Shaping a nanobody against a putative pterin-4-alpha-carbinolamine dehydratase

Target sequence: MAYMLLDAEAVAREVAKLDGWGLGADGVSISKSFKFASFVEAFGFMAEVALVAEKLDHHPDWSNSYSRVDVTLTTHAKKQLTDRDFRLASAMDEAAARRS

Starting nanobody sequence: QVQLVESGGGLVQAGGSLRLSCAASGRTDILLRIGWFRQAPGKERESVAAINWLLDSTHYADSVKGRFTISRDNSKNTVYLQMNSLKPEDTAVYYCAAGFSGRWSDPSSYAYWGQGTQVTVSS

The site on this putative dehydratase was mostly helical, taking in target residues E14 and K17, V52 to L56, and D83 to E94, with loop residues such as A2 and M4 alongside. All three CDR loops of the nanobody reached it. Numbering runs sequentially along each chain, and every edit names a binder residue. All structures and binding effects here were predicted; none was measured.

Each mutant was built on the running best, initially the starting design, and compared with it. The first was G102V in CDR3, where the glycine backbone hydrogen-bonded to target S90. It was classified as strongly affinity-reducing in the prediction. No reliable pose emerged. A backbone lying this close to a helix probably left little room for a branched side chain.

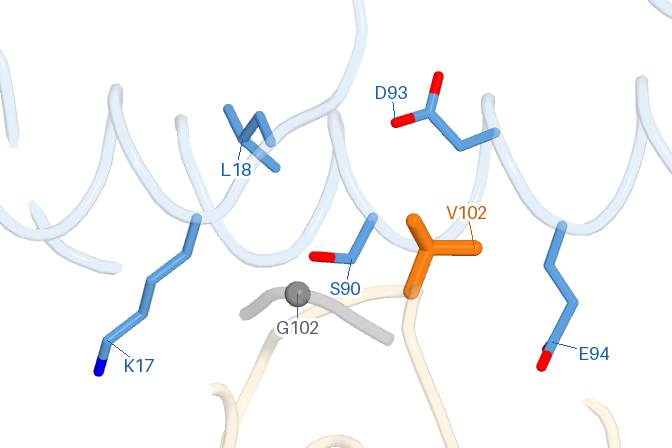
G102V near target K17, S90 and E94, with the old side chain gray, the new one orange and target residues blue. The close-ups each come from a single predicted structure, whose polar contacts are dashed; a bond that most other predictions lack is treated as absent in the text.

Next came S101G, at a CDR3 serine that hydrogen-bonded to target E14 and rested against F86. Introducing it lowered predicted affinity sharply. The binder could not be placed with confidence. Glycine removed the hydroxyl and probably loosened the loop as well.

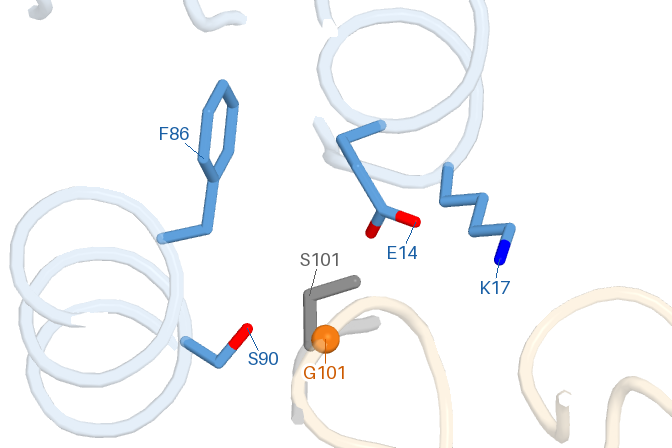
S101G with target E14, K17, F86 and S90.

I30T changed a CDR1 isoleucine that lay against target M4 and D83, its backbone bonded to R87. For predicted binding, the edit was neutral, and it was not kept. Threonine only grazed those residues, and binder R27 lost its bond to target A2. Binder L55 gained contact with target E48 and V52, perhaps compensating.

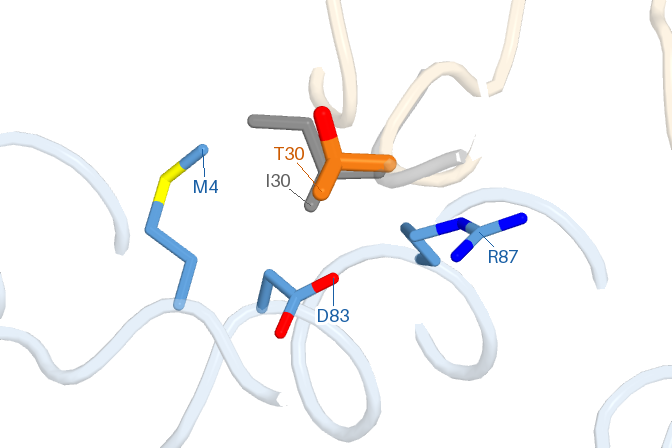
I30T with target M4, D83 and R87.

S109P replaced a CDR3 serine that only brushed target K17. Were the binder to take it on, the expected result would be a loss of binding. The model gave no dependable pose. Proline restricts the backbone and lacks an amide hydrogen, so it may have distorted the loop.

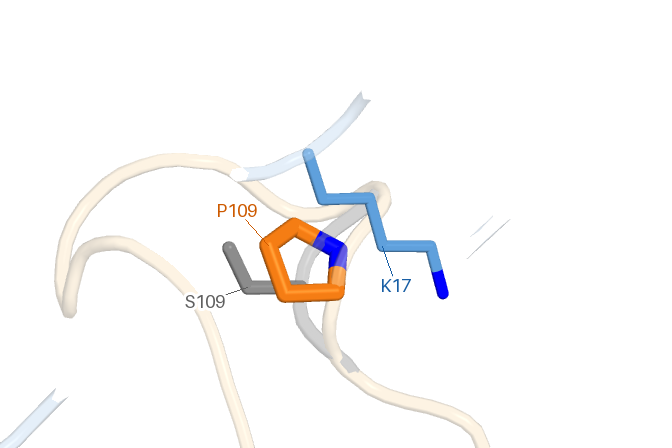
S109P with target K17.

The following mutant combined L55V and S101F. The CDR2 leucine had leaned on target A91 and E94, and the serine had met E14 and F86. The pair was classified as strongly reducing predicted affinity. No convincing complex formed. Phenylalanine may have crowded the helix, or valine may have fallen short of it; the effects could not be separated.

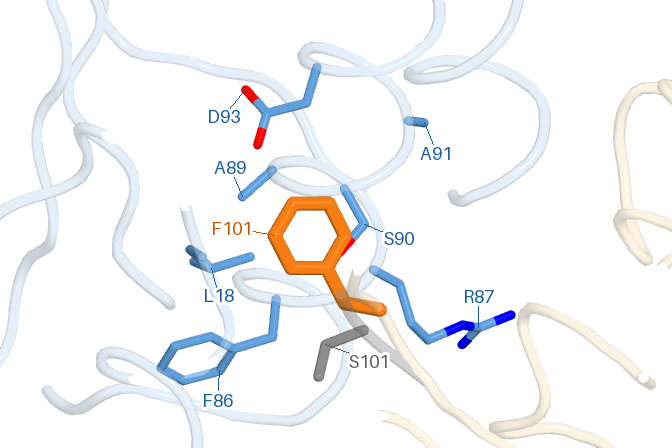
S101F, laid onto the earlier design's pose, with target F86, R87 and S90.

R33Y and S108G also came together. In CDR1, R33 formed a salt bridge with target E94, while in CDR3, S108 made a backbone hydrogen bond to target K17. Introducing both raised predicted affinity, and this mutant became the running best. Y33 hydrogen-bonded to E94, G108 scarcely reached K17, and binder L31 lost its backbone bond to target R87. The salt bridge appeared dispensable, but the contacts did not explain the gain, and neither edit could be credited alone.

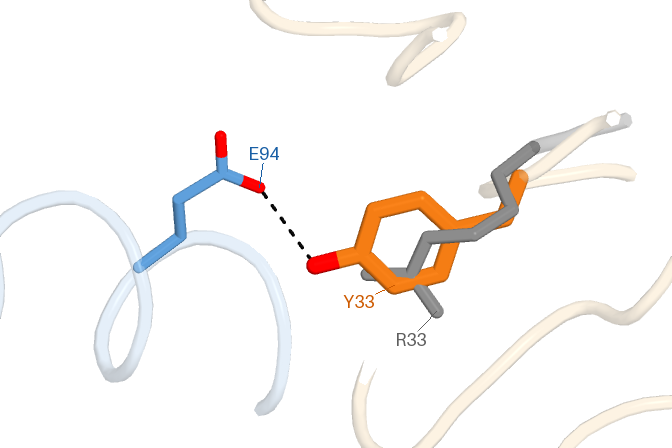
R33Y with target E94.

L54G removed a CDR2 side chain that nestled against target V52, L56 and R87, at a position whose backbone bonded to K55. For predicted binding, it was severely detrimental. The pose became uncertain, probably because a hydrophobic patch lost its cover and the loop grew more flexible.

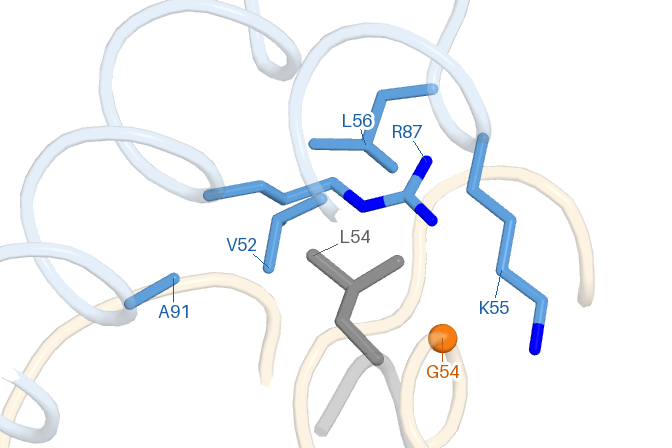
L54G with target V52, K55, L56 and R87.

L55H altered the neighboring leucine, which contacted target A91 and E94. With this edit, the binder would be expected to lose binding strength. Histidine made only glancing contact with target K55 and E94. Although binder L31 regained its bond to R87, binder N52 and S57 lost theirs to E94, and L54 left target V52. The polar ring seemed to seat CDR2 less well.

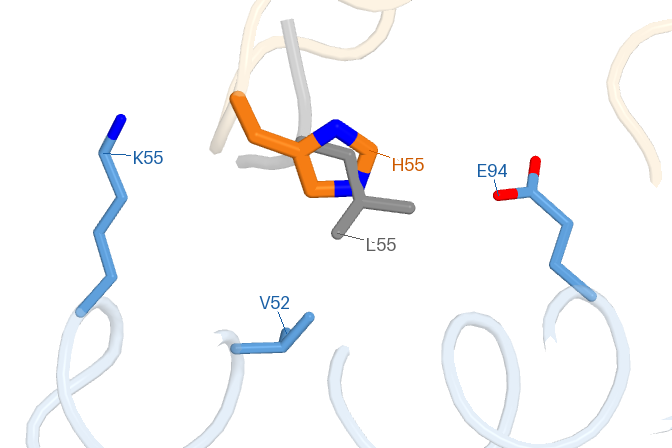
L55H, with the old binder laid onto the new pose, beside target V52, K55 and E94.

I30L returned to the isoleucine touching target M4, D83 and R87. Its predicted class was affinity-neutral, so the running best stood. Leucine preserved those contacts, and binder L55 picked up target E48. Together with the threonine result, this suggested a tolerant position.

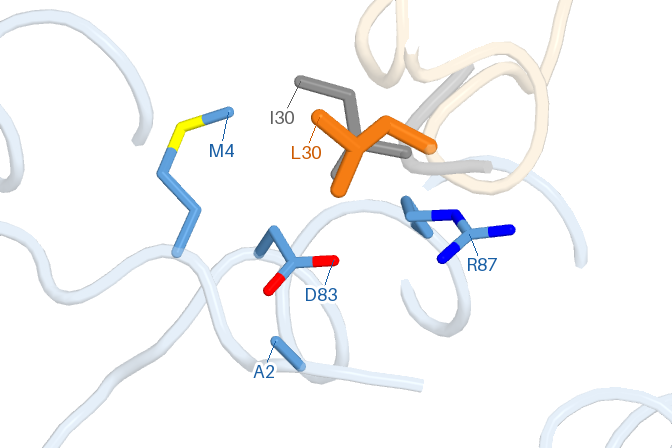
I30L with target M4, D83 and R87.

S109D revisited the serine at the fringe of target K17. Introducing it kept predicted affinity about level, and it was not carried forward. Aspartate lay against K17 and made a backbone hydrogen bond to it, but no salt bridge. Binder L31 recovered its bond to R87, while I30 lost target D83 and F100 lost target F86. Gains and losses plausibly canceled.

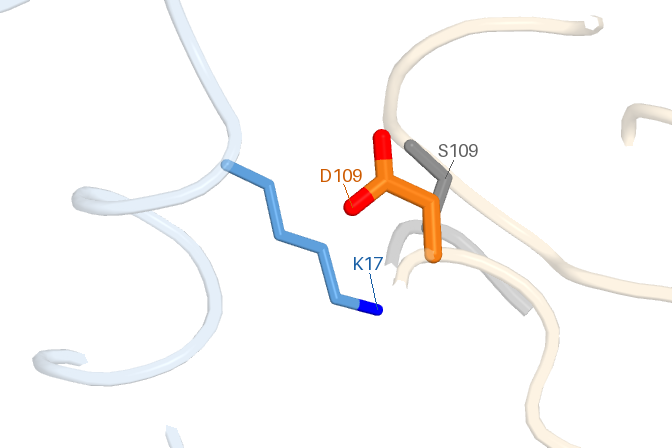
S109D with target K17.

L32Y enlarged a CDR1 leucine that touched target S90. For predicted binding, it was highly beneficial, and it joined the running best. Tyrosine spread over target R87, S90, A91 and E94, hydrogen-bonding to E94 and to the backbone of A91. Binder F100 also reached target L6, and L54 settled against target K55. A broad ring with a polar tip apparently suited this partly charged helix face, outweighing the contacts that binder N52, L54 and L55 lost with E94, V52 and A91, respectively.

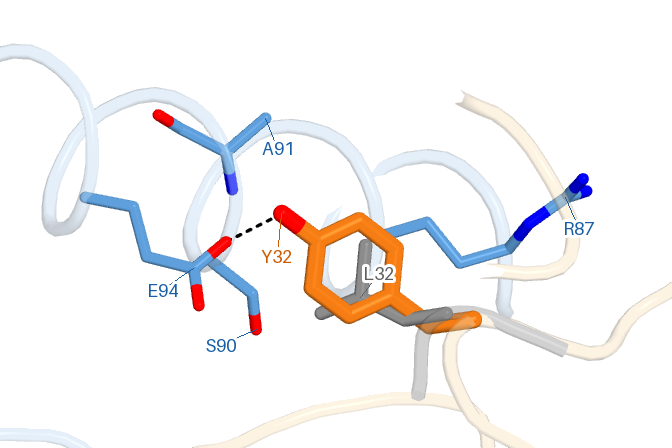
L32Y with target R87, S90, A91 and E94.

G102S put a small polar side chain on the glycine bonded to target S90. Were the binder to adopt it, a large loss of binding would be expected. Serine kept that bond and pressed on S90 and E94, and binder F100 gained a backbone bond to S90. However, F100 lost target L6, and the bonds from binder S101 to E14 and L54 to K55 disappeared. Making room for the serine probably displaced its neighbors.

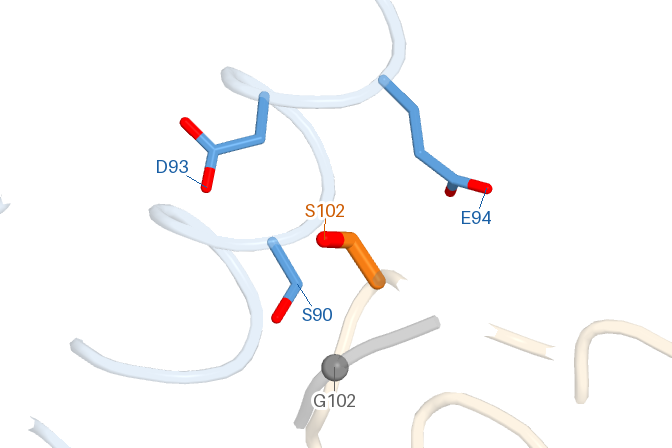
G102S with target S90, D93 and E94.

R27K and Y33K were then paired in CDR1. R27 touched target A2 and bonded to its backbone, while Y33 touched and hydrogen-bonded to target E94. The prediction classed this mutant as strongly affinity-reducing. It had no trustworthy pose. Lysine offers neither arginine's flat bonding group nor tyrosine's ring, and either loss could have mattered.

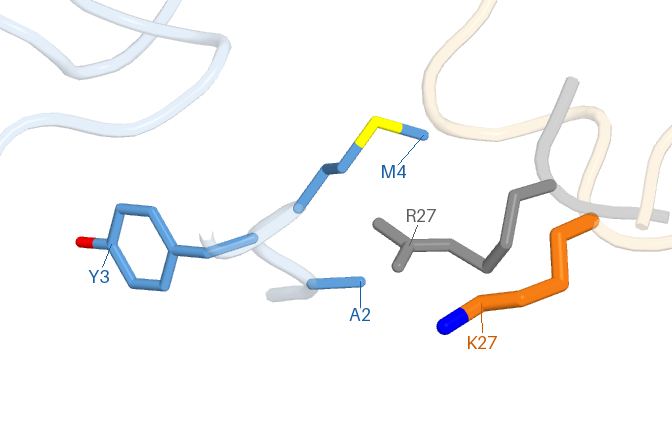
R27K with target A2, Y3 and M4.

G99L changed a CDR3 glycine with no stable target contact. Introducing it raised predicted affinity, making this the running best. Leucine made no lasting contact either. Binder S101 now rested on target E14 and bonded to its backbone in place of the earlier hydrogen bond, and binder S109 gained a backbone bond to K17, while L54 lost its bond to K55. The benefit was probably indirect, perhaps from steadying CDR3.

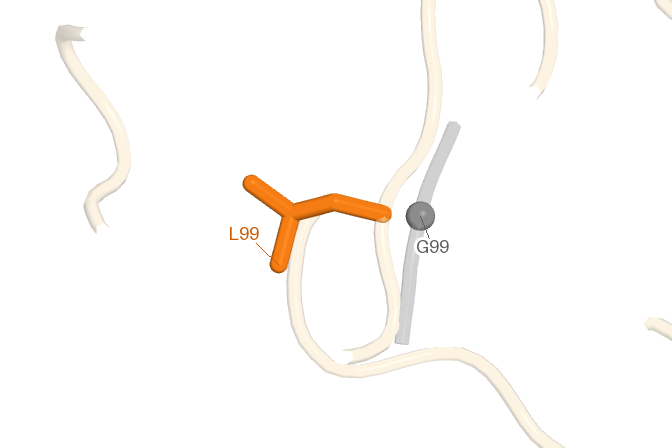
G99L, with no target residue close enough to be drawn.

G102A added just a methyl group to the glycine bonded to target S90. For predicted binding, it was detrimental. Alanine kept the bond and touched target K17, but binder S101 lost its close fit against E14 and reverted to its earlier hydrogen bond, and R27 lost packing with target A2. The penalty was milder than with serine or valine, consistent with tight space or a backbone shape best suited to glycine.

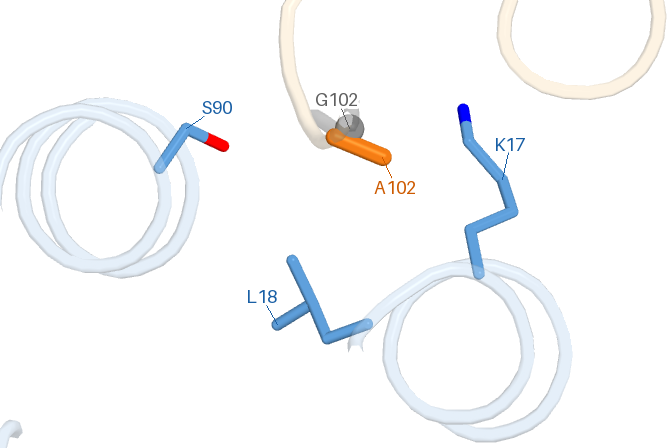
G102A with target K17, L18 and S90.

Y33K, alone this time, replaced the tyrosine that touched and hydrogen-bonded to target E94. Were the binder to carry it, the expected result would be a large loss of binding. No secure pose was found. Since arginine had been accommodated here at the start, positive charge was an unlikely culprit; lysine probably lacked the flat shape that arginine and tyrosine share. This edit could account for the double mutant's decline, leaving the effect of R27K unknown.

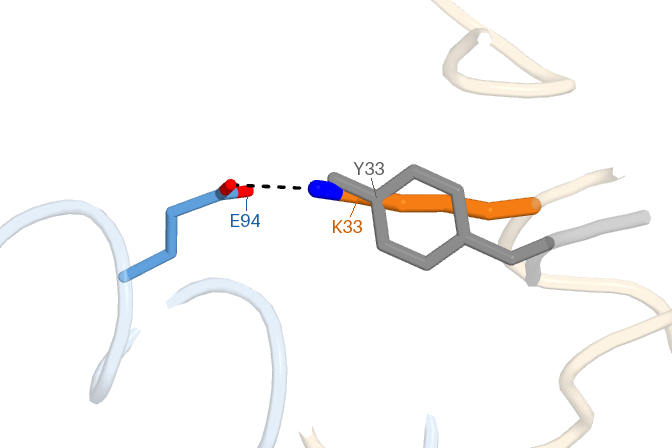
Y33K with target E94.

The overall best carried L32Y, R33Y, G99L and S108G. It had a confidently modelled interface and was predicted to bind far better than the starting design.

Final sequence: QVQLVESGGGLVQAGGSLRLSCAASGRTDILYYIGWFRQAPGKERESVAAINWLLDSTHYADSVKGRFTISRDNSKNTVYLQMNSLKPEDTAVYYCAALFSGRWSDPGSYAYWGQGTQVTVSS

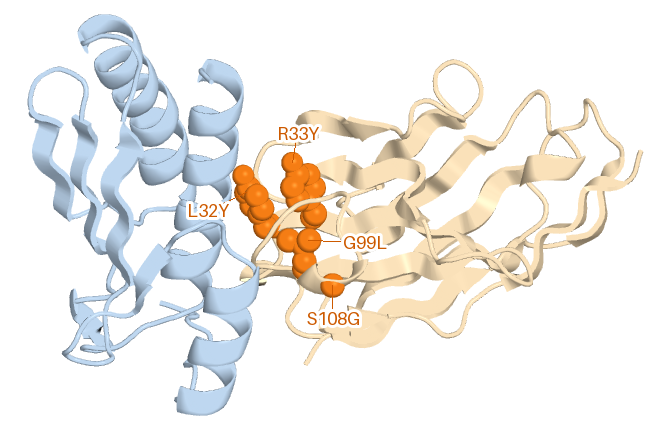
The whole final complex, with the target pale blue, the binder pale orange and side chains that differ from the start as orange spheres.

For this target, the predictions favored tyrosines at binder positions 32 and 33, covering the helix from target R87 to E94 and hydrogen-bonding to E94. They favored leucines at binder 54 and 55, beside target V52, K55 and L56. In CDR3, they favored leucine at 99, away from the interface, a small hydrogen-bonding serine at 101 against target E14, and glycine at 102 against target S90. Binder F100 lay across target M4, L6, E14, D83 and F86, though it was never varied. Binder position 30 tolerated threonine or leucine, and 109 tolerated aspartate. The predictions argued against lysine at 33, glycine at 54 or 101, histidine at 55, proline at 109, and every side chain tried at 102.